Interviewer: Which surface of the target does the binder cover?

Designer: The target is a DUF448 domain-containing protein from a Clostridiales bacterium. The binder, a nanobody, lies across loops, neighbouring strands and a helix near the C-terminus, where charged and nonpolar side chains mix. Every structure and outcome here is computed, and none is measured.

Interviewer: The target sequence is: MAKKIPMRMCVSCRERFAKKDLIRIVASADGTVQVDPTGRMPGRGAYVCHNPECMKKAVEHQQFDRGLHRKVDPDTIRPQLDQVKEDAPEK

The starting nanobody is: QVQLQESGGGLVQAGGSLRLSCAASGSGFRKYAIGWYRQAPGKQRELVAVIYGVTPYYADSVKGRFTISRDNAKNTVYLQMDSLRPEDTAVYYCNAQRVLSLDLEYWGQGTQVTVSS

Backbone model:
Amino acid sequence: MAKKIPMRMCVSCRERFAKKDLIRIVASADGTVQVDPTGRMPGRGAYVCHNPECMKKAVEHQQFDRGLHRKVDPDTIRPQLDQVKEDAPEK
Amino acid sequence: QVQLQESGGGLVQAGGSLRLSCAASGSGFRKYAIGWYRQAPGKQRELVAVIYGVTPYYADSVKGRFTISRDNAKNTVYLQMDSLRPEDTAVYYCNAQRVLSLDLEYWGQGTQVTVSS
Repeated sequence: MAKKIPMRMCVSCRERFAKKDLIRIVASADGTVQVDPTGRMPGRGAYVCHNPECMKKAVEHQQFDRGLHRKVDPDTIRPQLDQVKEDAPEK
Repeated sequence: QVQLQESGGGLVQAGGSLRLSCAASGSGFRKYAIGWYRQAPGKQRELVAVIYGVTPYYADSVKGRFTISRDNAKNTVYLQMDSLRPEDTAVYYCNAQRVLSLDLEYWGQGTQVTVSS
């Protein structure tokens, strides 16, 4: 293989996608959790694909908690995910 | 395309303050994560702060001292730098990263910040 493409698993549907095609949620050392649209924020990451059902399920069923090894407040992350969904590039 | 113009750099004594501005031209400004990176001589460029929507992120080395803010009406992001230290000395670059399109990334030319002892 000449080159590895970074792949990550969506926490909701469990399918693998190129990392750049996923929404990253990062847990910082101080305990804050937020969307990372740059992919460069330090910390443990969890990923969800762009499917609105996956984003909804990940929040409602607390699926980020396992990937981030901490509790994630749905009221904190939901507005940020809604903003990403609104700002996503059109096809 | 987005074009970025930084301003506000300069020379300041330790403990002082500076405010950097990054003015963006182009459409869709709100759909970008706008951030500041810095590069000291001989070091790798590092993320300082980024804002997307109303949610900021700060590197641990600047938390409590730097504040990033965004004015979508003026297509401008500000970095207020307080309690400056000599180790904050660097060229500061503005960056615009299109959400979910990693290929659409733009950089300013940079502005020098020098903090004297």

Numbering runs sequentially along each chain, without an antibody scheme. Each trial modifies the current lead, the best design so far, and is compared with it. What happens with the nanobody substitutions p.Tyr52Ser, p.Tyr57Gly and p.Leu100Gln?

Designer: The design ranks far worse and is set aside. In the starting binder, CDR2's Tyr52 hydrogen-bonds to target Gln83, Val84 and Asp87, Tyr57 covers target Met41 and Pro42, and CDR3's Leu100 nestles among target Ile23, His50, Val84, Ala88 and Pro89. The variant has no reliably predicted binding position, perhaps because so much nonpolar surface disappears at once.

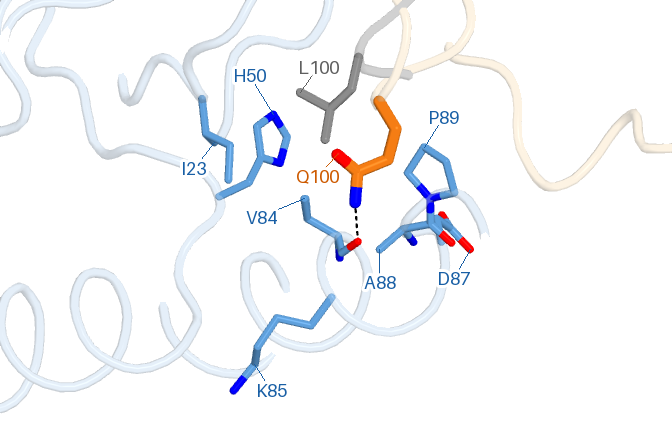
The site of p.Leu100Gln near target Ile23, His50 and Val84, with the old side chain gray, the new one orange and target residues blue. The close-ups each come from a single predicted structure, whose polar contacts are dashed; the text follows the consensus of the predictions, so the two can differ.

Interviewer: What about p.Leu100Val with p.Leu102Arg, both in CDR3?

Designer: Predicted binding is improved, and this becomes the current lead. The shorter Val100 keeps only target His50 and Ala88. Leu102 simply leans on target Lys20, whereas arginine hydrogen-bonds to the backbone of target Lys19, Lys20 and Leu22 and reaches Thr38 and Gly39. This trial alone cannot say which substitution helps.

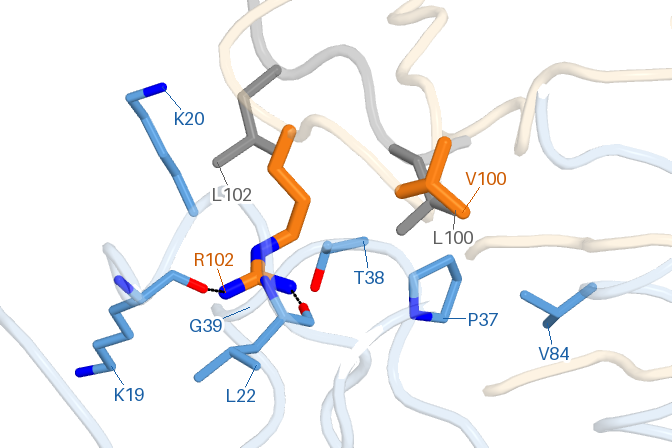
p.Leu100Val and p.Leu102Arg, with target Lys19, Lys20, Leu22, Thr38 and Val84.

Interviewer: And p.Gly28Asn, p.Ile34Met and p.Thr55Phe?

Designer: The result is superior by the score, so all three carry forward. In CDR2, Thr55 only brushes target Gln34 and Gln80, while phenylalanine rests against Pro79 and Gln80 on the target helix. In CDR1, Asn28 grazes target Glu90 where glycine had no stable contact, and position 34 has none either way. The credit remains unassigned.

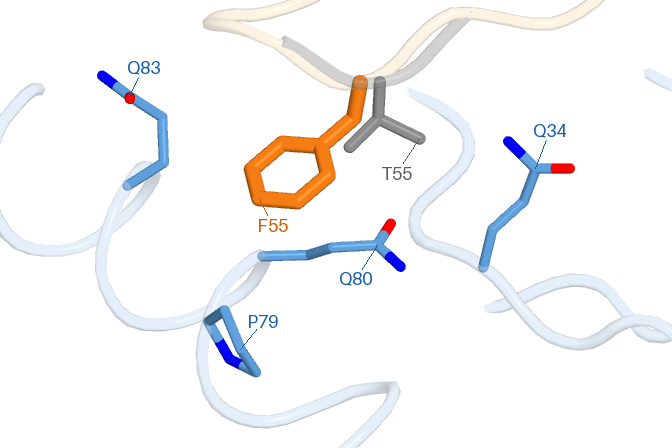
p.Thr55Phe beside target Gln34, Pro79 and Gln80.

Interviewer: How does p.Tyr57Leu fare alone?

Designer: It ranks worse, so tyrosine stays. The ring spans target Gln34 and Met41, but leucine keeps only Gln34. Although the binder's framework Leu47 picks up Met41, several CDR3 contacts fade. A broad aromatic face probably fits this patch better than a branched chain.

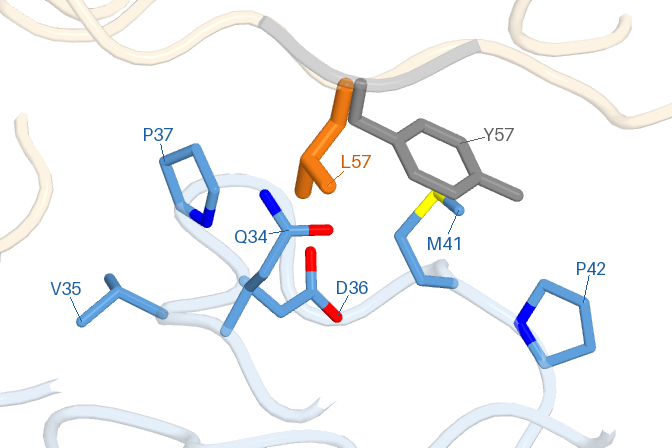
p.Tyr57Leu with target Gln34, Met41 and Pro42.

Interviewer: Suppose we combine p.Phe55Asp, p.Ser101Arg and p.Arg102Pro.

Designer: Predicted binding is reduced, and the current lead stands. Asp55 lets go of target Pro79, and Arg101 loses serine's hydrogen bond to target Asp21. Proline lacks a backbone NH, and the hydrogen bonds at position 102 vanish, along with the salt bridge from binder Asp103 to target Lys20. Any of these losses could contribute.

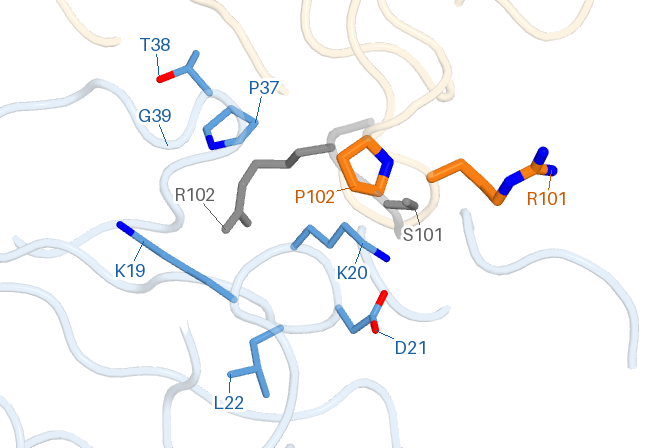
p.Arg102Pro and p.Ser101Arg near target Lys19, Lys20, Asp21 and Leu22.

Interviewer: What comes of p.Pro56Tyr with p.Val100Leu?

Designer: That pair is inferior by the score and is dropped. Tyr56 makes a backbone hydrogen bond to target Gln34, which proline only skims. Val100 touches target Pro89 in the current lead, while leucine reaches Asp21, Leu22, His50 and Ala88 instead. Binder Ser101 loses its bond to target Asp21, so the extra bulk may displace the loop, though Tyr56 could also be responsible.

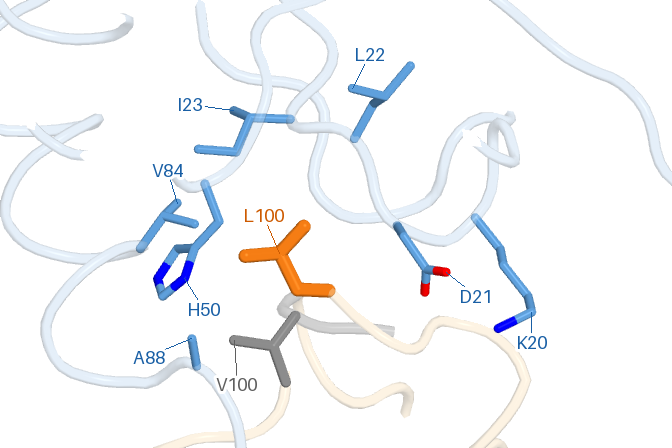
p.Val100Leu among target Asp21, Leu22, His50 and Ala88.

Interviewer: Does p.Gly53Ser, in CDR2, make a difference?

Designer: Predicted binding is essentially unchanged, and glycine is kept. Serine turns a glancing contact with target Gln83 into a hydrogen bond, while binder Tyr52 slips off target Pro37. The new bond may merely replace one with water.

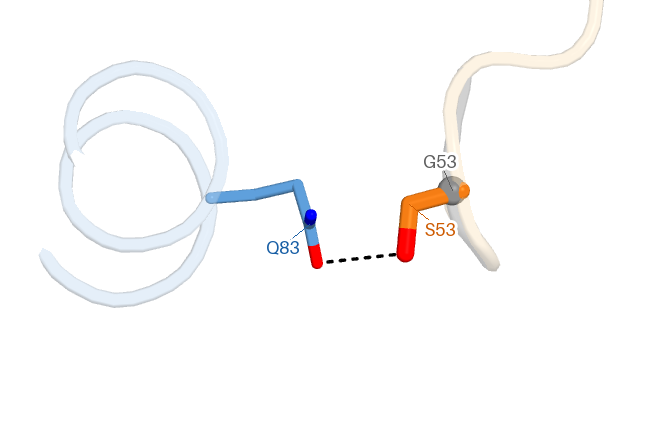
p.Gly53Ser next to target Gln83.

Interviewer: What if p.Phe55Thr restores the original residue?

Designer: It ranks about the same, so the current lead keeps phenylalanine. Threonine holds target Gln80 but gives up Pro79, and binder Pro56 gains a backbone bond to target Gln34. The ring therefore seems dispensable, and may not explain the gain that accompanied its arrival.

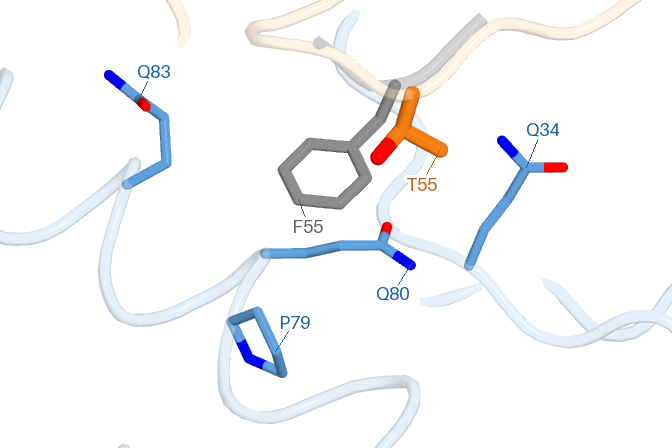
p.Phe55Thr beside target Pro79 and Gln80.

Interviewer: How about p.Ala33Met, p.Phe55Tyr and p.Val100Tyr?

Designer: Predicted binding is sharply reduced, and none is retained. Met33 extends from target Pro37 to Thr38, and Tyr55 keeps phenylalanine's contacts. Tyr100 spreads beyond target Pro89 to His50, Val84, Asp87 and Ala88, but binder Ser101 loses its bond to target Asp21, and Arg102 its backbone bond to target Lys20. Crowding at 33 or 100 may pull CDR3 out of place.

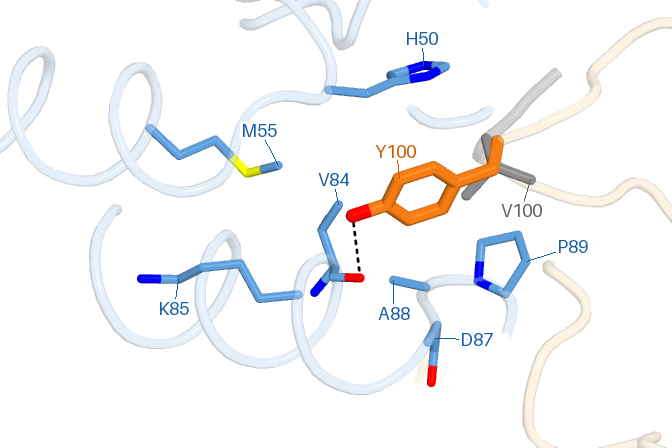
p.Val100Tyr among target His50, Val84, Asp87, Ala88 and Pro89.

Interviewer: And p.Tyr52Trp, p.Gly53Glu and p.Arg102His together?

Designer: They rank far worse and are discarded. Trp52 remains against the target helix but lacks tyrosine's hydrogen bond to Asp87. Glu53 bonds to target Gln83, yet brings a negative charge close to that same aspartate. His102 keeps the backbone bond to target Lys20 and trades those to Lys19 and Leu22 for one to Pro37. Poorer chemistry around Asp87 is a plausible cause.

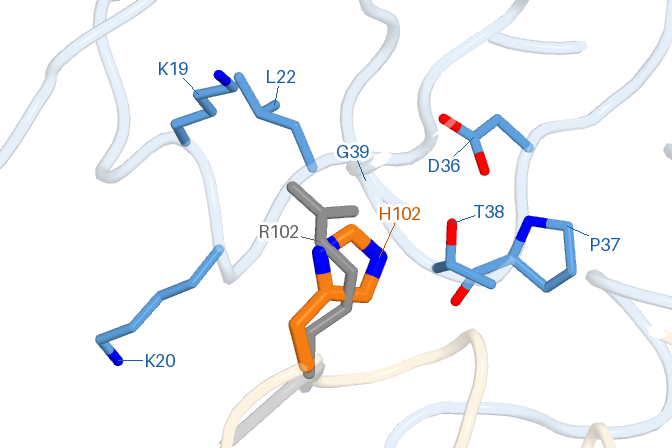
p.Arg102His with target Lys19, Lys20, Leu22, Pro37 and Thr38.

Interviewer: Where do p.Lys31Asn, p.Val99Trp and p.Arg102Tyr leave the design?

Designer: It is inferior by the score, so the current lead holds. In CDR1, Asn31 hydrogen-bonds to target Asp87 but forfeits lysine's salt bridge to Glu90. Trp99 reaches past valine's partners, target Pro37 and Val84, to Ile23, Val35, Asp36 and His50. Meanwhile Tyr102 makes no lasting contact, and binder Ser101 and Asp103 lose their polar links. The large rings may not fit together with that loop arrangement.

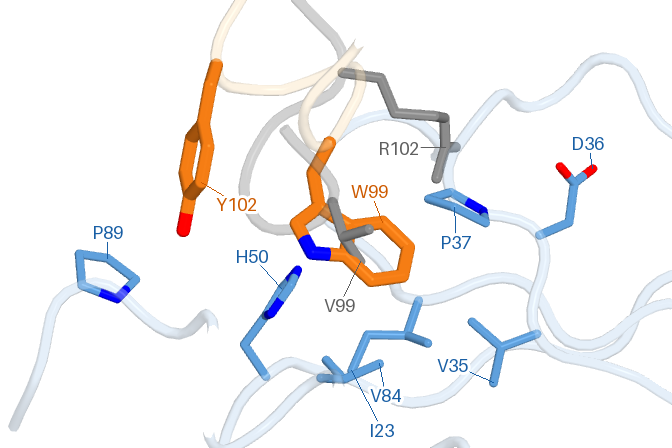
p.Val99Trp and p.Arg102Tyr, with target Ile23, Val35, Pro37, His50 and Val84.

Interviewer: What do p.Asn28Gly, p.Phe55Gly and p.Arg102Met do?

Designer: Predicted binding is reduced, and they are not adopted. Gly28 loses a faint touch on target Glu90, and Gly55 leaves target Pro79 and Gln80. Met102 preserves arginine's contacts except the bonds to target Lys19 and Leu22. Binder Tyr52 and Val99 both leave target Pro37, suggesting a looser central fit.

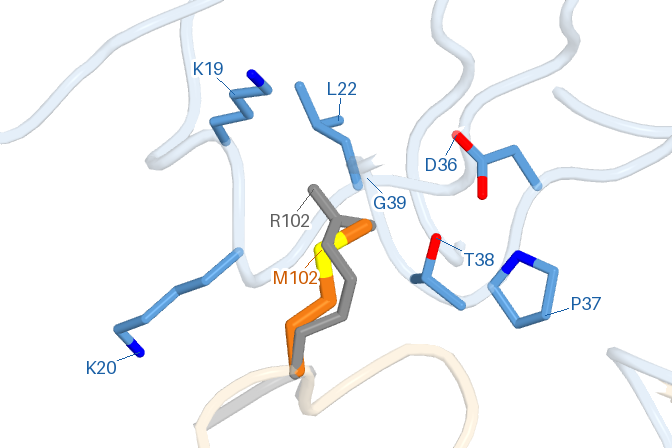
p.Arg102Met near target Lys19, Lys20, Leu22, Thr38 and Gly39.

Interviewer: And p.Arg102Leu by itself?

Designer: It ranks better and becomes the current lead. Leucine keeps the backbone bond to target Lys20 and lies against Lys20 and Thr38, giving up arginine's bonds to Lys19 and Leu22. Those bonds may not repay the cost of confining a flexible, positive side chain near lysines. This reversal also points to p.Leu100Val as the useful half of that earlier pair.

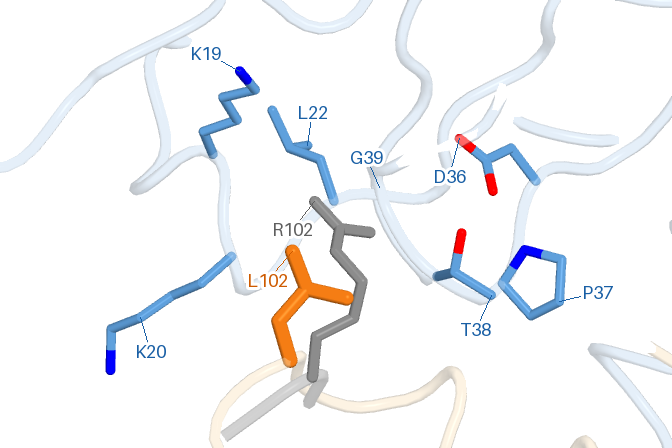
p.Arg102Leu with target Lys19, Lys20, Leu22 and Thr38.

Interviewer: What is the outcome of p.Tyr57Trp?

Designer: The two are about level by the score, and tyrosine remains. Tryptophan covers target Gln34 and Met41 as before and adds Pro42. Either aromatic residue seems adequate, with no evident reward for extra area.

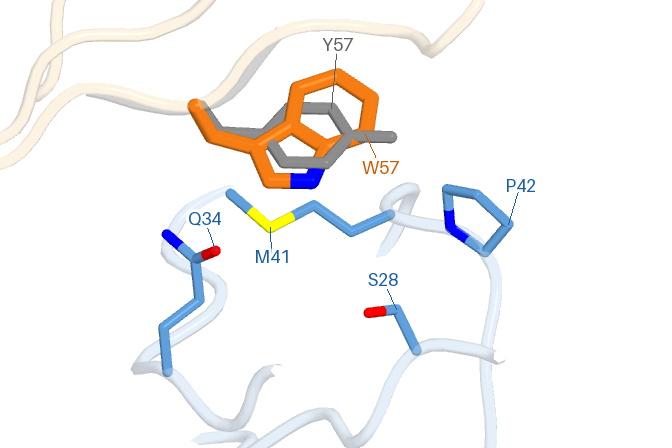
p.Tyr57Trp against target Gln34, Met41 and Pro42.

Interviewer: How does p.Val99Ile compare?

Designer: Predicted binding is practically unchanged, so valine stays. Isoleucine retains target Pro37 and Val84 and adds a backbone hydrogen bond to His50. Both residues are branched and nonpolar, which apparently suits this spot.

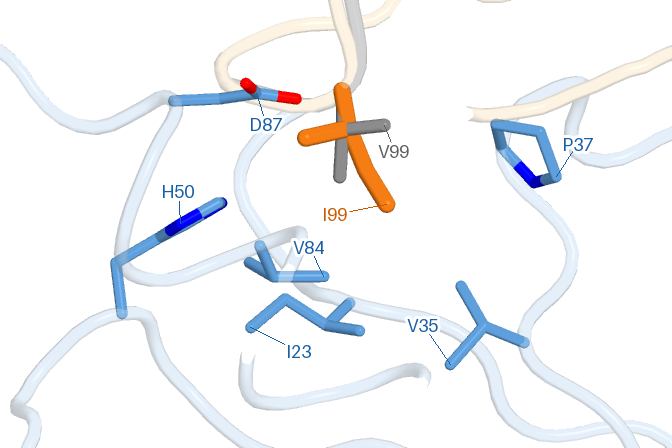
p.Val99Ile with target Pro37, His50 and Val84.

Interviewer: What about p.Gly53Asn, p.Arg98Leu and p.Leu102Arg?

Designer: The combination ranks worse and is left behind. Asn53 bonds to target Gln83 and Arg102 regains the backbone of target Lys19 and Leu22, but Leu98 loses arginine's hydrogen bond to the backbone of target Asp87. Since arginine at 102 already ranks below leucine, the cost of changing 98 is uncertain.

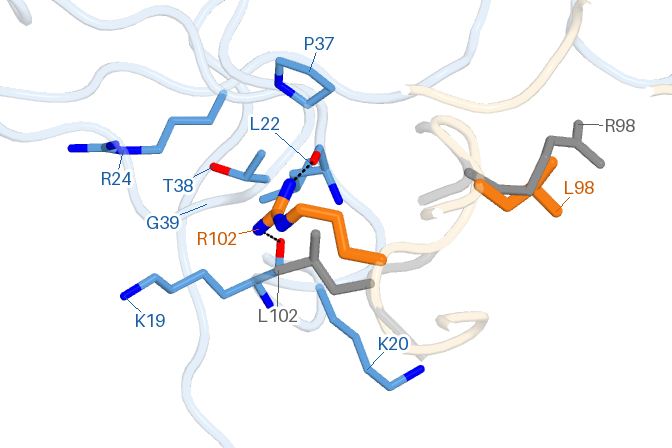
p.Leu102Arg and p.Arg98Leu, with target Lys19, Lys20, Leu22 and Thr38.

Interviewer: And p.Lys31Glu, p.Phe55Tyr and p.Val99Thr?

Designer: This design is far inferior by the score, leaving the current lead in place. Glu31 still touches target Asp87, now putting acid beside acid. Thr99 keeps target Pro37 but loses Val84, while Tyr55 matches phenylalanine's contacts. Charge repulsion and a hydroxyl in a nonpolar site are plausible causes, though neither is isolated.

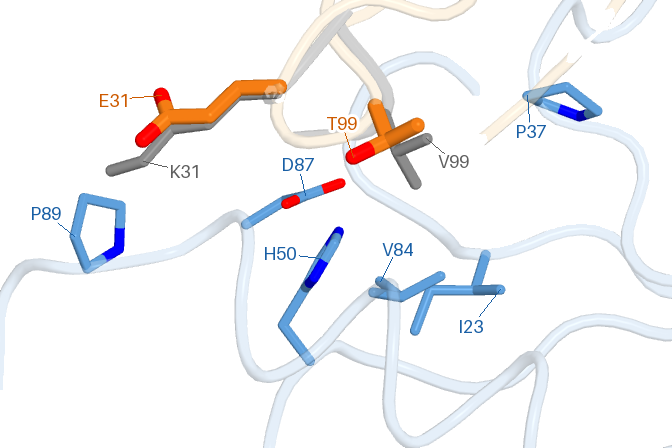
p.Val99Thr and p.Lys31Glu near target Pro37, Val84 and Asp87.

Interviewer: What does p.Gly53Asn do alone?

Designer: It ranks about level, and glycine is retained. Like serine, asparagine hydrogen-bonds to target Gln83, which glycine hardly reaches, without a predicted benefit. That suggests the other substitutions caused the drop when it appeared with p.Arg98Leu and p.Leu102Arg.

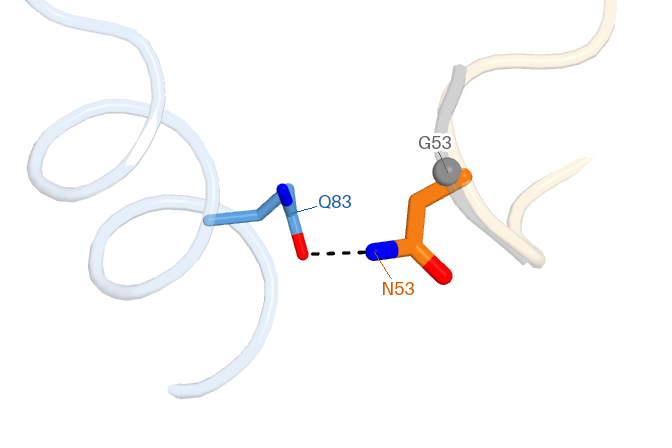
p.Gly53Asn beside target Gln83.

Interviewer: How do p.Tyr52Phe, p.Phe55Tyr and p.Tyr57Phe fare?

Designer: Predicted binding is reduced, so they are not carried forward. Phe52 keeps most of tyrosine's packing but, without the hydroxyl, loses the hydrogen bonds to target Asp87 and the Val84 backbone. Tyr55 leaves target Pro79, while Phe57 adds target Pro42. The missing hydroxyl at 52 is a likely cause, although it is not tested alone.

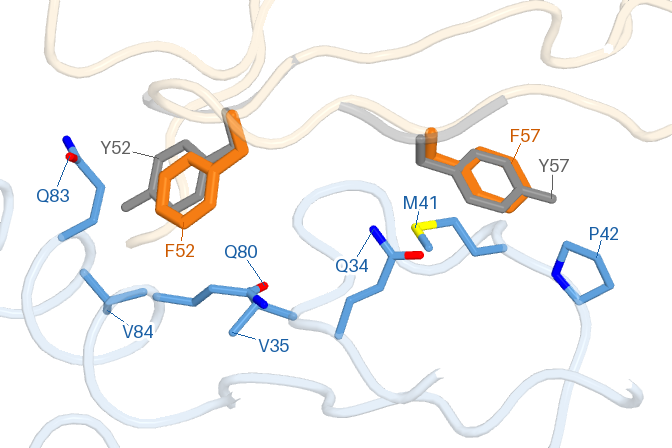
p.Tyr52Phe and p.Tyr57Phe, with target Gln34, Val35, Met41, Gln83 and Val84.

Interviewer: Which design is best overall?

Designer: The one carrying p.Gly28Asn, p.Ile34Met, p.Thr55Phe and p.Leu100Val. It ranks far better than the start, with a confidently predicted interface.

Its sequence is: QVQLQESGGGLVQAGGSLRLSCAASGSNFRKYAMGWYRQAPGKQRELVAVIYGVFPYYADSVKGRFTISRDNAKNTVYLQMDSLRPEDTAVYYCNAQRVVSLDLEYWGQGTQVTVSS

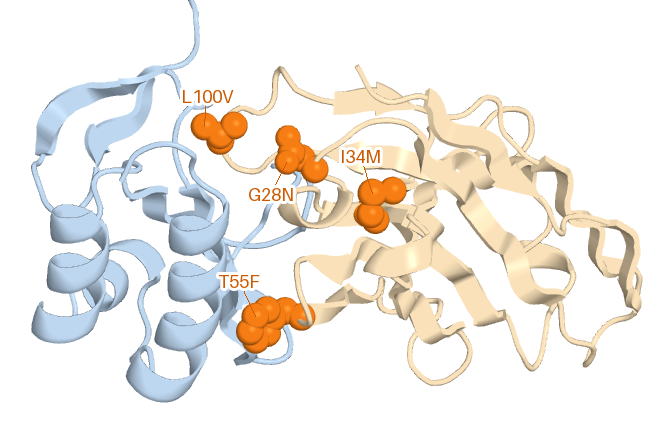
The whole final complex, with the target pale blue, the binder pale orange and side chains that differ from the start as orange spheres.

Interviewer: What does this target want from a binder?

Designer: The predictions favor a nonpolar centre secured by polar contacts. Binder Tyr52 covers target Pro37 and Val84 while bonding to Asp87, and valine or isoleucine at 99 shares that nonpolar patch. Position 57 prefers an aromatic ring over target Gln34 and Met41. Position 100 appears to suit a small valine, though it has no steady contact in the final model, and 102 prefers leucine to arginine beside target Lys20.

Around these, the best design pairs binder Arg98 with the target's Asp87 backbone, Ser101 with Asp21 and Asp103 with Lys20. Binder Tyr37 and Glu105 engage target Arg40, and Lys63 meets target Asp30, but these are never varied. Position 53 tolerates serine or asparagine, and 55 tolerates threonine.

Mostly on the evidence of combined substitutions, the predictions discourage acidic residues near target Asp87, removing the Tyr52 hydroxyl, and bulky rings or proline in the middle of CDR3. Added contacts alone do not reliably improve predicted binding.